Q: The target is an Imm48 family immunity protein from Acinetobacter: MTWQIEQNWDAGYDNIALLQSLISRKKLLLFKTTSKLFSEETVVEEHRILISKFTHQLFLSIGKPFEKTTELERQILASFSFGAIHAQCFLNQLPALEIHKLAIFSLTAEFKYTPQQAKDFVEHLIQVASDKELHPTTHAIIHRGIDGHRQFINSDYVNLSNNINGILTLICP

The starting binder is a nanobody: QLQLVESGGGLVQAGGSMRLSCAASKNILFYTMGWHRQAPGKQRELVAKIVDTTITYADSVKGRFTISRDNTKNTVYLQMNSLKVEDTAVYYCAAYYGPNKQLYWGQGTQVTVSS

Predicted structure:
Amino acid sequence: MTWQIEQNWDAGYDNIALLQSLISRKKLLLFKTTSKLFSEETVVEEHRILISKFTHQLFLSIGKPFEKTTELERQILASFSFGAIHAQCFLNQLPALEIHKLAIFSLTAEFKYTPQQAKDFVEHLIQVASDKELHPTTHAIIHRGIDGHRQFINSDYVNLSNNINGILTLICP
Amino acid sequence: QLQLVESGGGLVQAGGSMRLSCAASKNILFYTMGWHRQAPGKQRELVAKIVDTTITYADSVKGRFTISRDNTKNTVYLQMNSLKVEDTAVYYCAAYYGPNKQLYWGQGTQVTVSS
Repeated sequence: MTWQIEQNWDAGYDNIALLQSLISRKKLLLFKTTSKLFSEETVVEEHRILISKFTHQLFLSIGKPFEKTTELERQILASFSFGAIHAQCFLNQLPALEIHKLAIFSLTAEFKYTPQQAKDFVEHLIQVASDKELHPTTHAIIHRGIDGHRQFINSDYVNLSNNINGILTLICP
Repeated sequence: QLQLVESGGGLVQAGGSMRLSCAASKNILFYTMGWHRQAPGKQRELVAKIVDTTITYADSVKGRFTISRDNTKNTVYLQMNSLKVEDTAVYYCAAYYGPNKQLYWGQGTQVTVSS
């Protein structure tokens, strides 16, 4: 299982290194953003809409609504979506603060976490994305989400479905 | 709410073996699972932990104790071999859930090693 997940996203090695570098730069960007935060709210809203559509497509791909998923499935889907959020922000040259904001939005609005639960989970996902040894399986799922984002923006829904369902089949018997 | 229930403790002679079990109420794939112990008058100390595929042991038990996990049964085991009197303690199963930073403990099971 973890091994098979890691093999399937090996082609994204450059994306992994870049994602880790972006996470490490997050602290520096926070100090420069106050006036830009107010001017960028429309940009953030557009990305929120895209992430909502991505999440909707995930539920279509797995063939069941949120209410029919298990807690384990939801954790996998949320971790996968975090990878897609990082890819969205990277490809659109958004600052690292926007990754955090979009991840909080996704977890609260789409996955029904409380604000505190979402904050804690995003901190965990950031740490795991930058340090594989903290939880290699979650790290691999995040990186499969980077590929999932590419599949989604290219309307490659067959491969997106195979991507996420491959993970669910391996972890959730 | 994750619940942990230990079993398998008891009395054993030095040099003997014992296997502890910890049954979890939920799937444990995304938890850091571990065993801690507390001898009388001492602070609780880590014995072994398993994080996904990575296992860590305290130096005092390396080569004698083995932690393992069965995700299909949501159970973690501690196989204790070549037991010494100094291994006498209450053994606690612990789980850490990184996504919400919650730490969960079992009730503990007594292990007593007699000479």

Where do they meet, numbering each chain sequentially?

A: On a mostly helical site. The binder's CDR1 loop lies against target E71, L72, Q75, I76, H135 and I171, CDR2 against target H135 to T137, and CDR3 against target Q75 and the helix bearing D120, F121 and H124. All structures and outcomes here come from computation, not from an assay.

Q: Does the binder attach better after the substitution Y97→H?

A: No, it is predicted to attach about as before. Histidine keeps this CDR3 position's hydrogen bond to target Q75, apparently making tyrosine's packing there dispensable. The start remains the template, the best design so far.

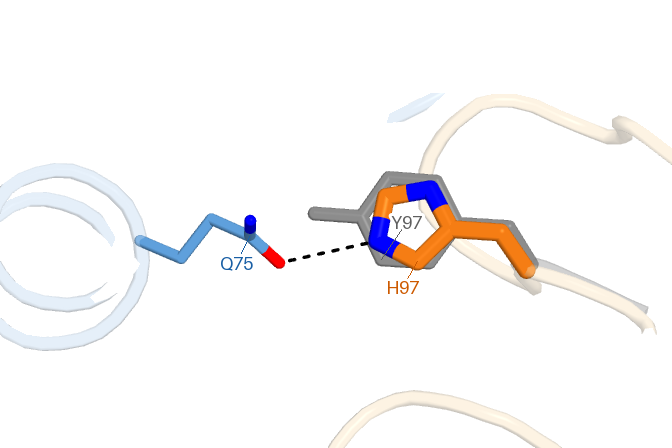
Y97→H near target Q75, with the old side chain gray, the new one orange and target residues blue. Throughout, dashed lines are the polar contacts of just the one model drawn; the text follows the consensus of the predictions, so the two can differ.

Q: How do G98→Q, P99→V and K101→Y change affinity?

A: They probably lower it sharply, and no reliable pose emerges. Binder P99 had packed against target F121 and H124, and K101 had a salt bridge to target E123, which tyrosine cannot form. No single substitution can be blamed.

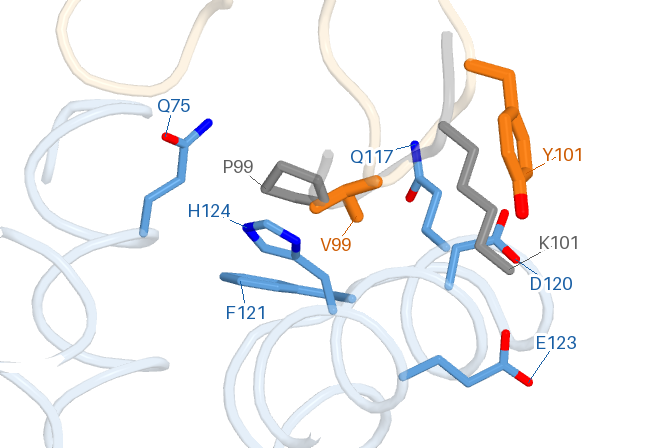
P99→V and K101→Y beside target D120, F121, E123 and H124.

Q: What would you expect from K26→R, G98→P and N100→F?

A: Expect stronger binding. Arginine keeps the salt bridge to target E71 and adds packing. Proline rests on target H124, which glycine only grazed, and phenylalanine trades a marginal contact with target D120 for packing on Y113, Q117 and F121. The added contact plausibly helps, and all three enter the template.

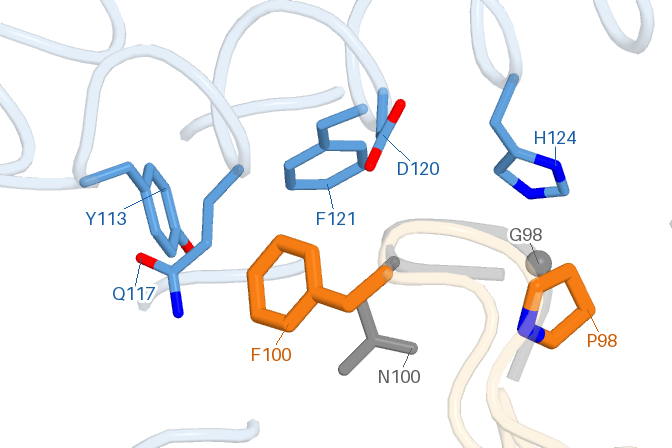
N100→F and G98→P with target Y113, Q117, F121 and H124.

Q: Does F100→H improve attachment?

A: No, predicted attachment weakens. The smaller, more polar ring keeps target Q117 but loses Y113 and F121, which may be costly in this version of CDR3.

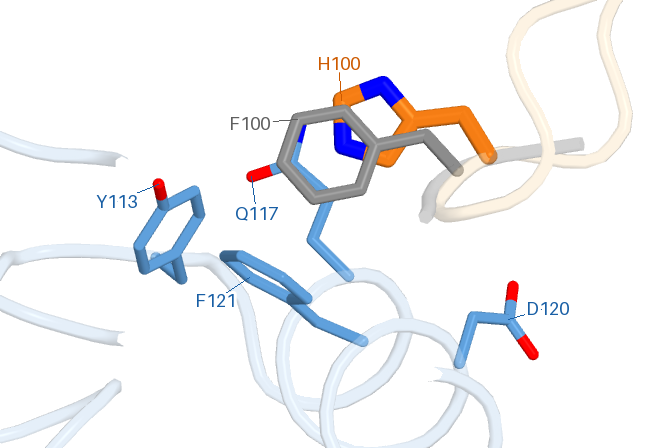
F100→H among target Y113, Q117, D120 and F121.

Q: What does F30→H do to affinity?

A: It probably lowers it greatly, leaving the binder's placement uncertain. This CDR1 phenylalanine sat among target L72, Q75, I76, H135 and I141, a largely hydrophobic patch that likely suits a polar ring poorly.

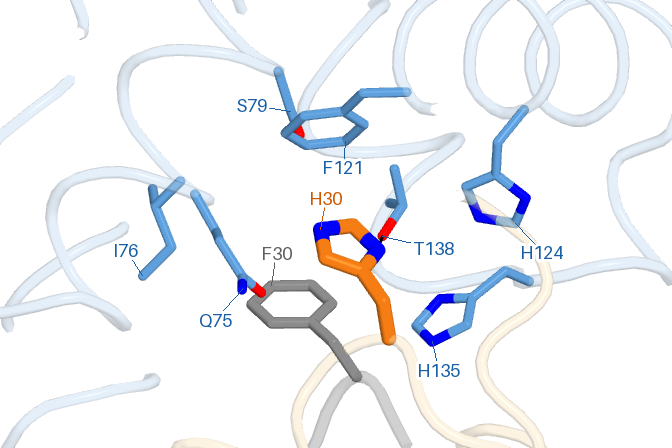
F30→H with target Q75, I76, F121 and H135.

Q: What should I expect from T53→L, P99→S and F100→H?

A: Expect much weaker binding, with no dependable pose. T53 in CDR2 only brushed target P136, whereas binder P99 and F100 both leaned on target F121. The histidine is already unfavorable alone, but the others' shares are unknown.

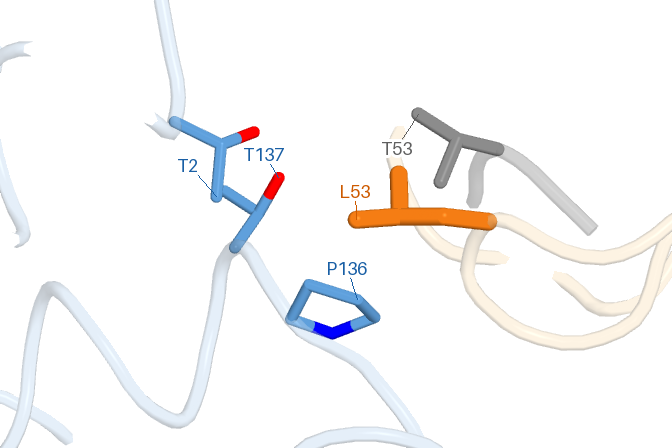
T53→L, laid onto the earlier pose, near target T2, P136 and T137.

Q: Does the binder hold on better with L29→F?

A: Yes, it is predicted to. Leucine in CDR1 touched target I171, while the larger phenylalanine also reaches L72 and T137. That broader packing seems to outweigh a lost backbone hydrogen bond to target H135. This candidate becomes the template.

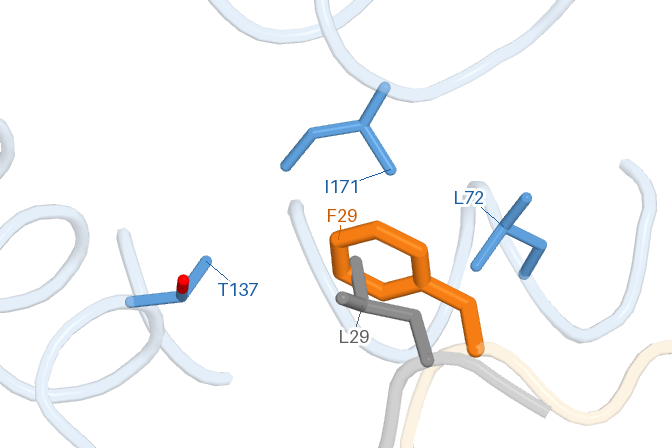
L29→F beside target L72, T137 and I171.

Q: How does affinity respond to Y97→N, P98→L and K101→R?

A: It probably falls. Leucine still meets target H124 and arginine keeps the salt bridges to target D120 and E123, but the short asparagine lets go of target Q75. Binder P99 also loses its backbone hydrogen bond to target F121, and binder F30 some packing, so the cause is not isolated.

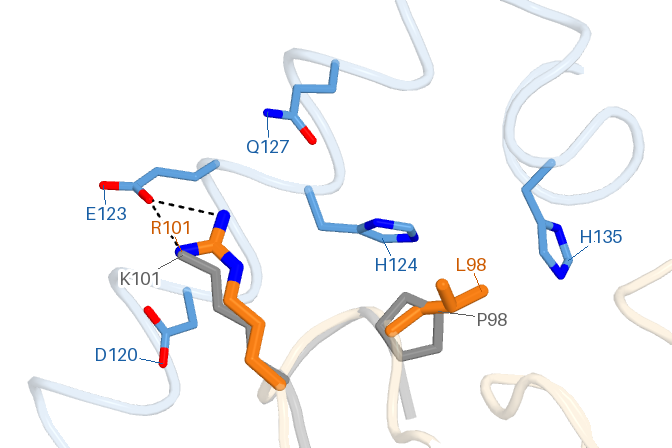
K101→R and P98→L with target D120, E123 and H124.

Q: What would V51→Q bring?

A: Expect weaker binding. This CDR2 valine hardly met target L134. Glutamine hydrogen-bonds to that residue's backbone, while binder K101 stops packing on target D120. The new bond may not repay removing water from a polar group, though the contacts leave this unsettled.

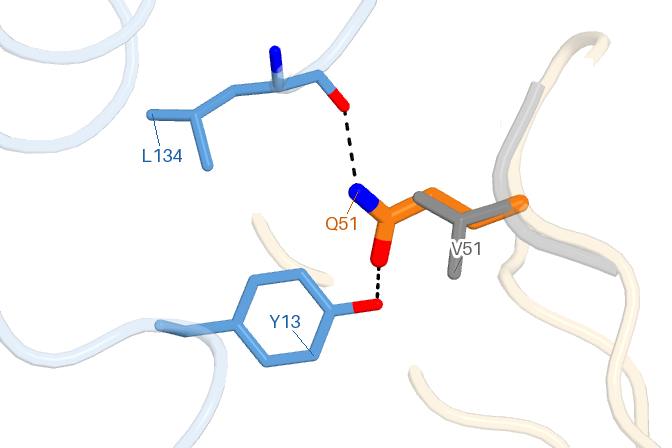
V51→Q near target Y13 and L134, with the old binder laid onto the new pose.

Q: Is attachment better after P99→R?

A: No, it is modelled as about the same. Arginine preserves proline's contacts with target F121 and H124 and adds hydrogen bonds to Q75, S79 and T138, while binder Y97 loses its packing on target Q75. Burying a charge may cancel the gains. The template keeps proline.

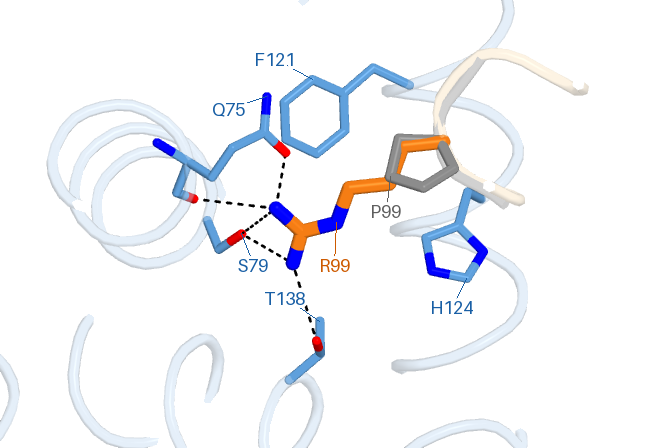
P99→R among target Q75, S79, F121, H124 and T138.

Q: How do F29→W and D52→Y affect affinity?

A: They probably cut it steeply, and no convincing complex forms. D52 in CDR2 had fitted against target H135, P136 and T137, hydrogen-bonding to that threonine's backbone and side chain. Tyrosine could disrupt this, or tryptophan could crowd the space by target L72 and I171.

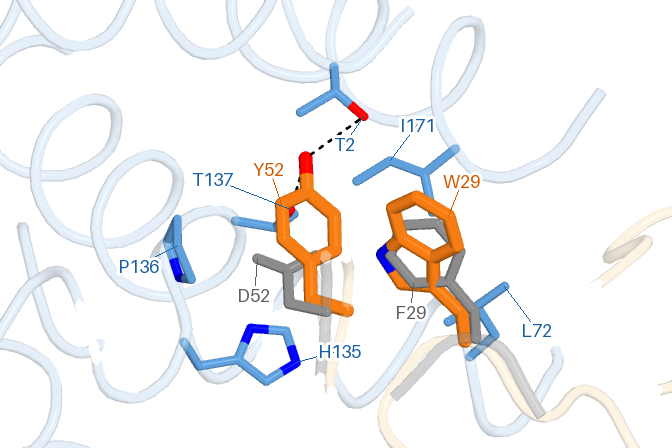
D52→Y and F29→W with target L72, H135, P136, T137 and I171.

Q: What do you expect of P99→W?

A: Expect far weaker binding, without a trustworthy pose. The space by target F121 and H124 accepts compact proline or flexible arginine, so tryptophan's rigid bulk is the likely problem.

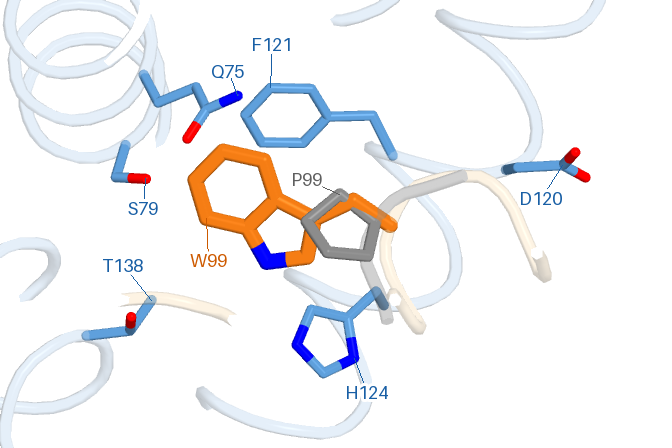
P99→W near target Q75, S79, F121 and H124.

Q: Does a candidate with F30→S, D52→S and F100→K attach better?

A: No, it is predicted to attach far less well and cannot be placed reliably. It gives up the rings that met target L72 and I76 on one side and Y113 and F121 on the other, plus the carboxylate at target T137. Any of these losses could contribute.

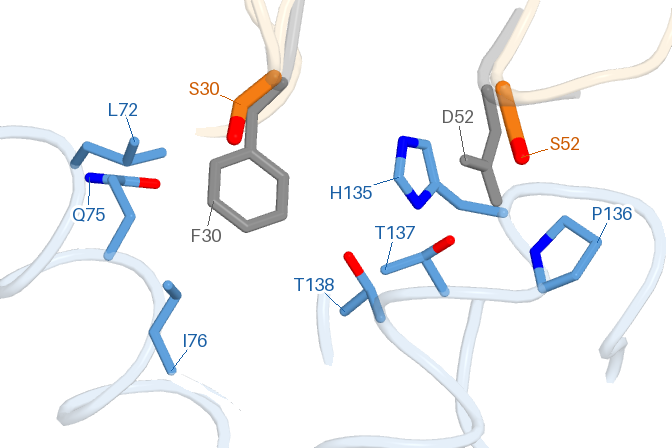
F30→S and D52→S, laid onto the earlier pose, with target L72, I76, H135 and T137.

Q: How does R26→K change affinity?

A: It probably raises it. In the current template, this CDR1 arginine has no stable partner, and lysine restores the salt bridge to target E71. Both are positive, so geometry presumably makes the difference. Lysine is carried forward.

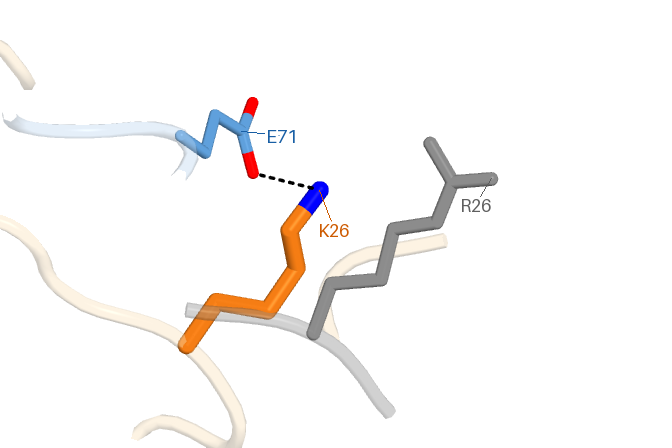
R26→K beside target E71.

Q: What would follow from K26→H, D52→H and Y97→S?

A: Expect much weaker binding and no settled pose. The replaced residues supplied the salt bridge to target E71 and hydrogen bonds to T137 and Q75. Disturbing polar contacts on all three binder loops together may be too much.

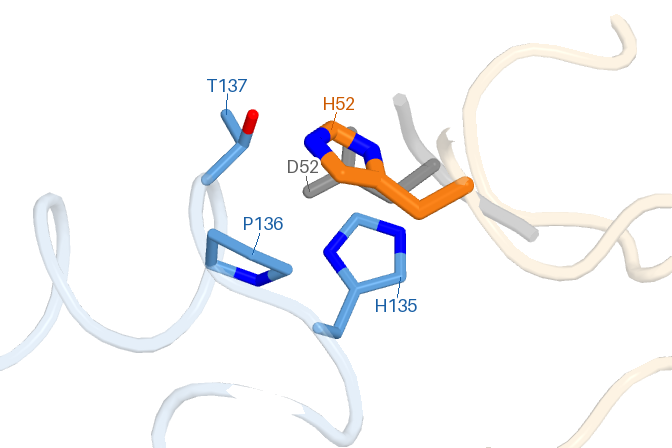
D52→H near target H135, P136 and T137.

Q: Do P98→N, P99→M and F100→M improve attachment?

A: No, predicted attachment is far poorer, with the pose unresolved. This stretch had lain along target Y113, Q117, F121 and H124. Swapping both prolines and an aromatic ring for flexible side chains may loosen CDR3.

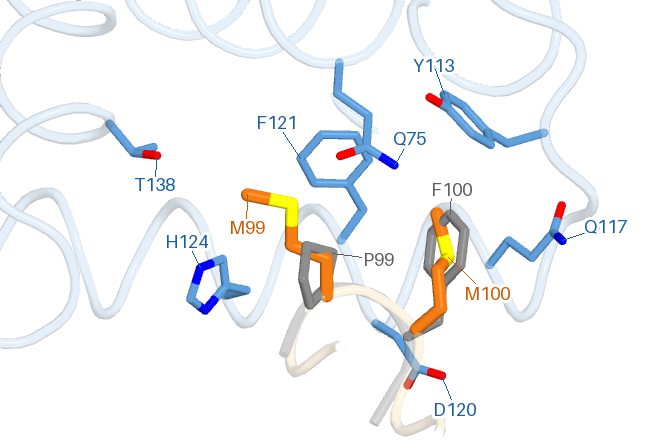
P99→M and F100→M with target Y113, Q117, F121 and H124.

Q: What happens to affinity with P98→L and F100→N?

A: It probably rises, and both join the template. Leucine packs against target H124, which proline now only skimmed, and asparagine leaves target Y113, Q117 and F121 for D120. The pose shifts: binder F29 gains packing on target I76 and H135 and a backbone hydrogen bond to the latter. Binder F30 loses target H135 and I141, and binder P99 its backbone bond to target F121. The benefit may come from this reseating as a whole.

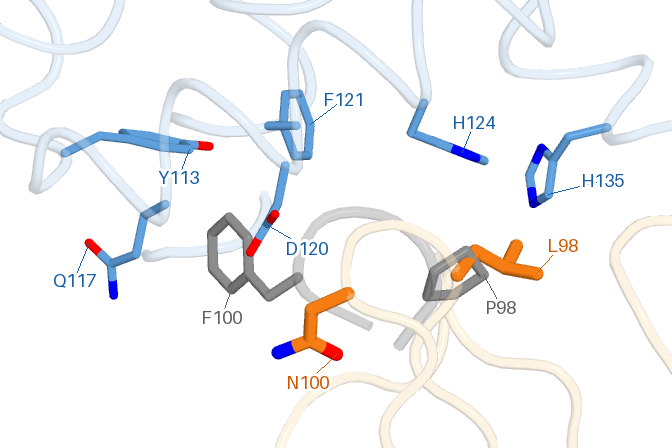
F100→N and P98→L with target Y113, Q117, D120, F121 and H124.

Q: Which candidate ranks highest overall?

A: This one: QLQLVESGGGLVQAGGSMRLSCAASKNIFFYTMGWHRQAPGKQRELVAKIVDTTITYADSVKGRFTISRDNTKNTVYLQMNSLKVEDTAVYYCAAYYLPNKQLYWGQGTQVTVSS

It differs from the start only by L29→F and G98→L, yet is predicted to bind far better, with a confidently modelled interface.

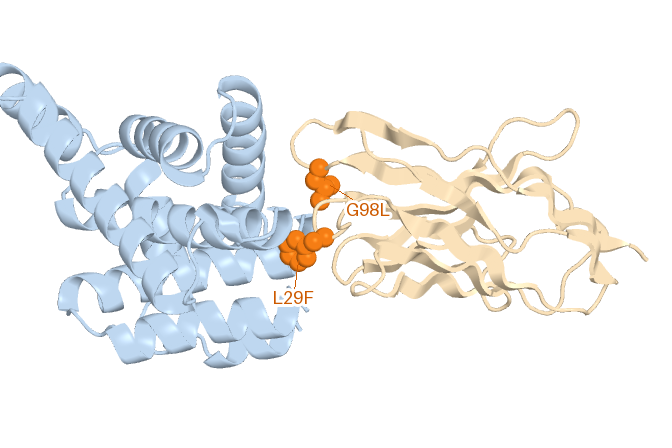
The whole final complex, target pale blue and binder pale orange, with side chains that differ from the start as orange spheres.

Q: What does this target want from a binder?

A: The predictions favor phenylalanines at binder positions 29 and 30, covering the hydrophobic surface around target L72, I76 and I171. Every leading candidate keeps binder D52 hydrogen-bonded to target T137, though that position is never varied alone. Lysine beats arginine at binder position 26, although its salt bridge is absent from the final pose.

In CDR3, they favor a side chain at 97 that can hydrogen-bond to target Q75, and proline or arginine at 99 against target F121 and H124. Binder positions 98 and 100 are best judged together: beside proline, phenylalanine beats histidine, but leucine paired with asparagine does better still. They argue against histidine at binder position 30, glutamine at 51 and tryptophan at 99, and against assuming that extra hydrogen bonds improve a design.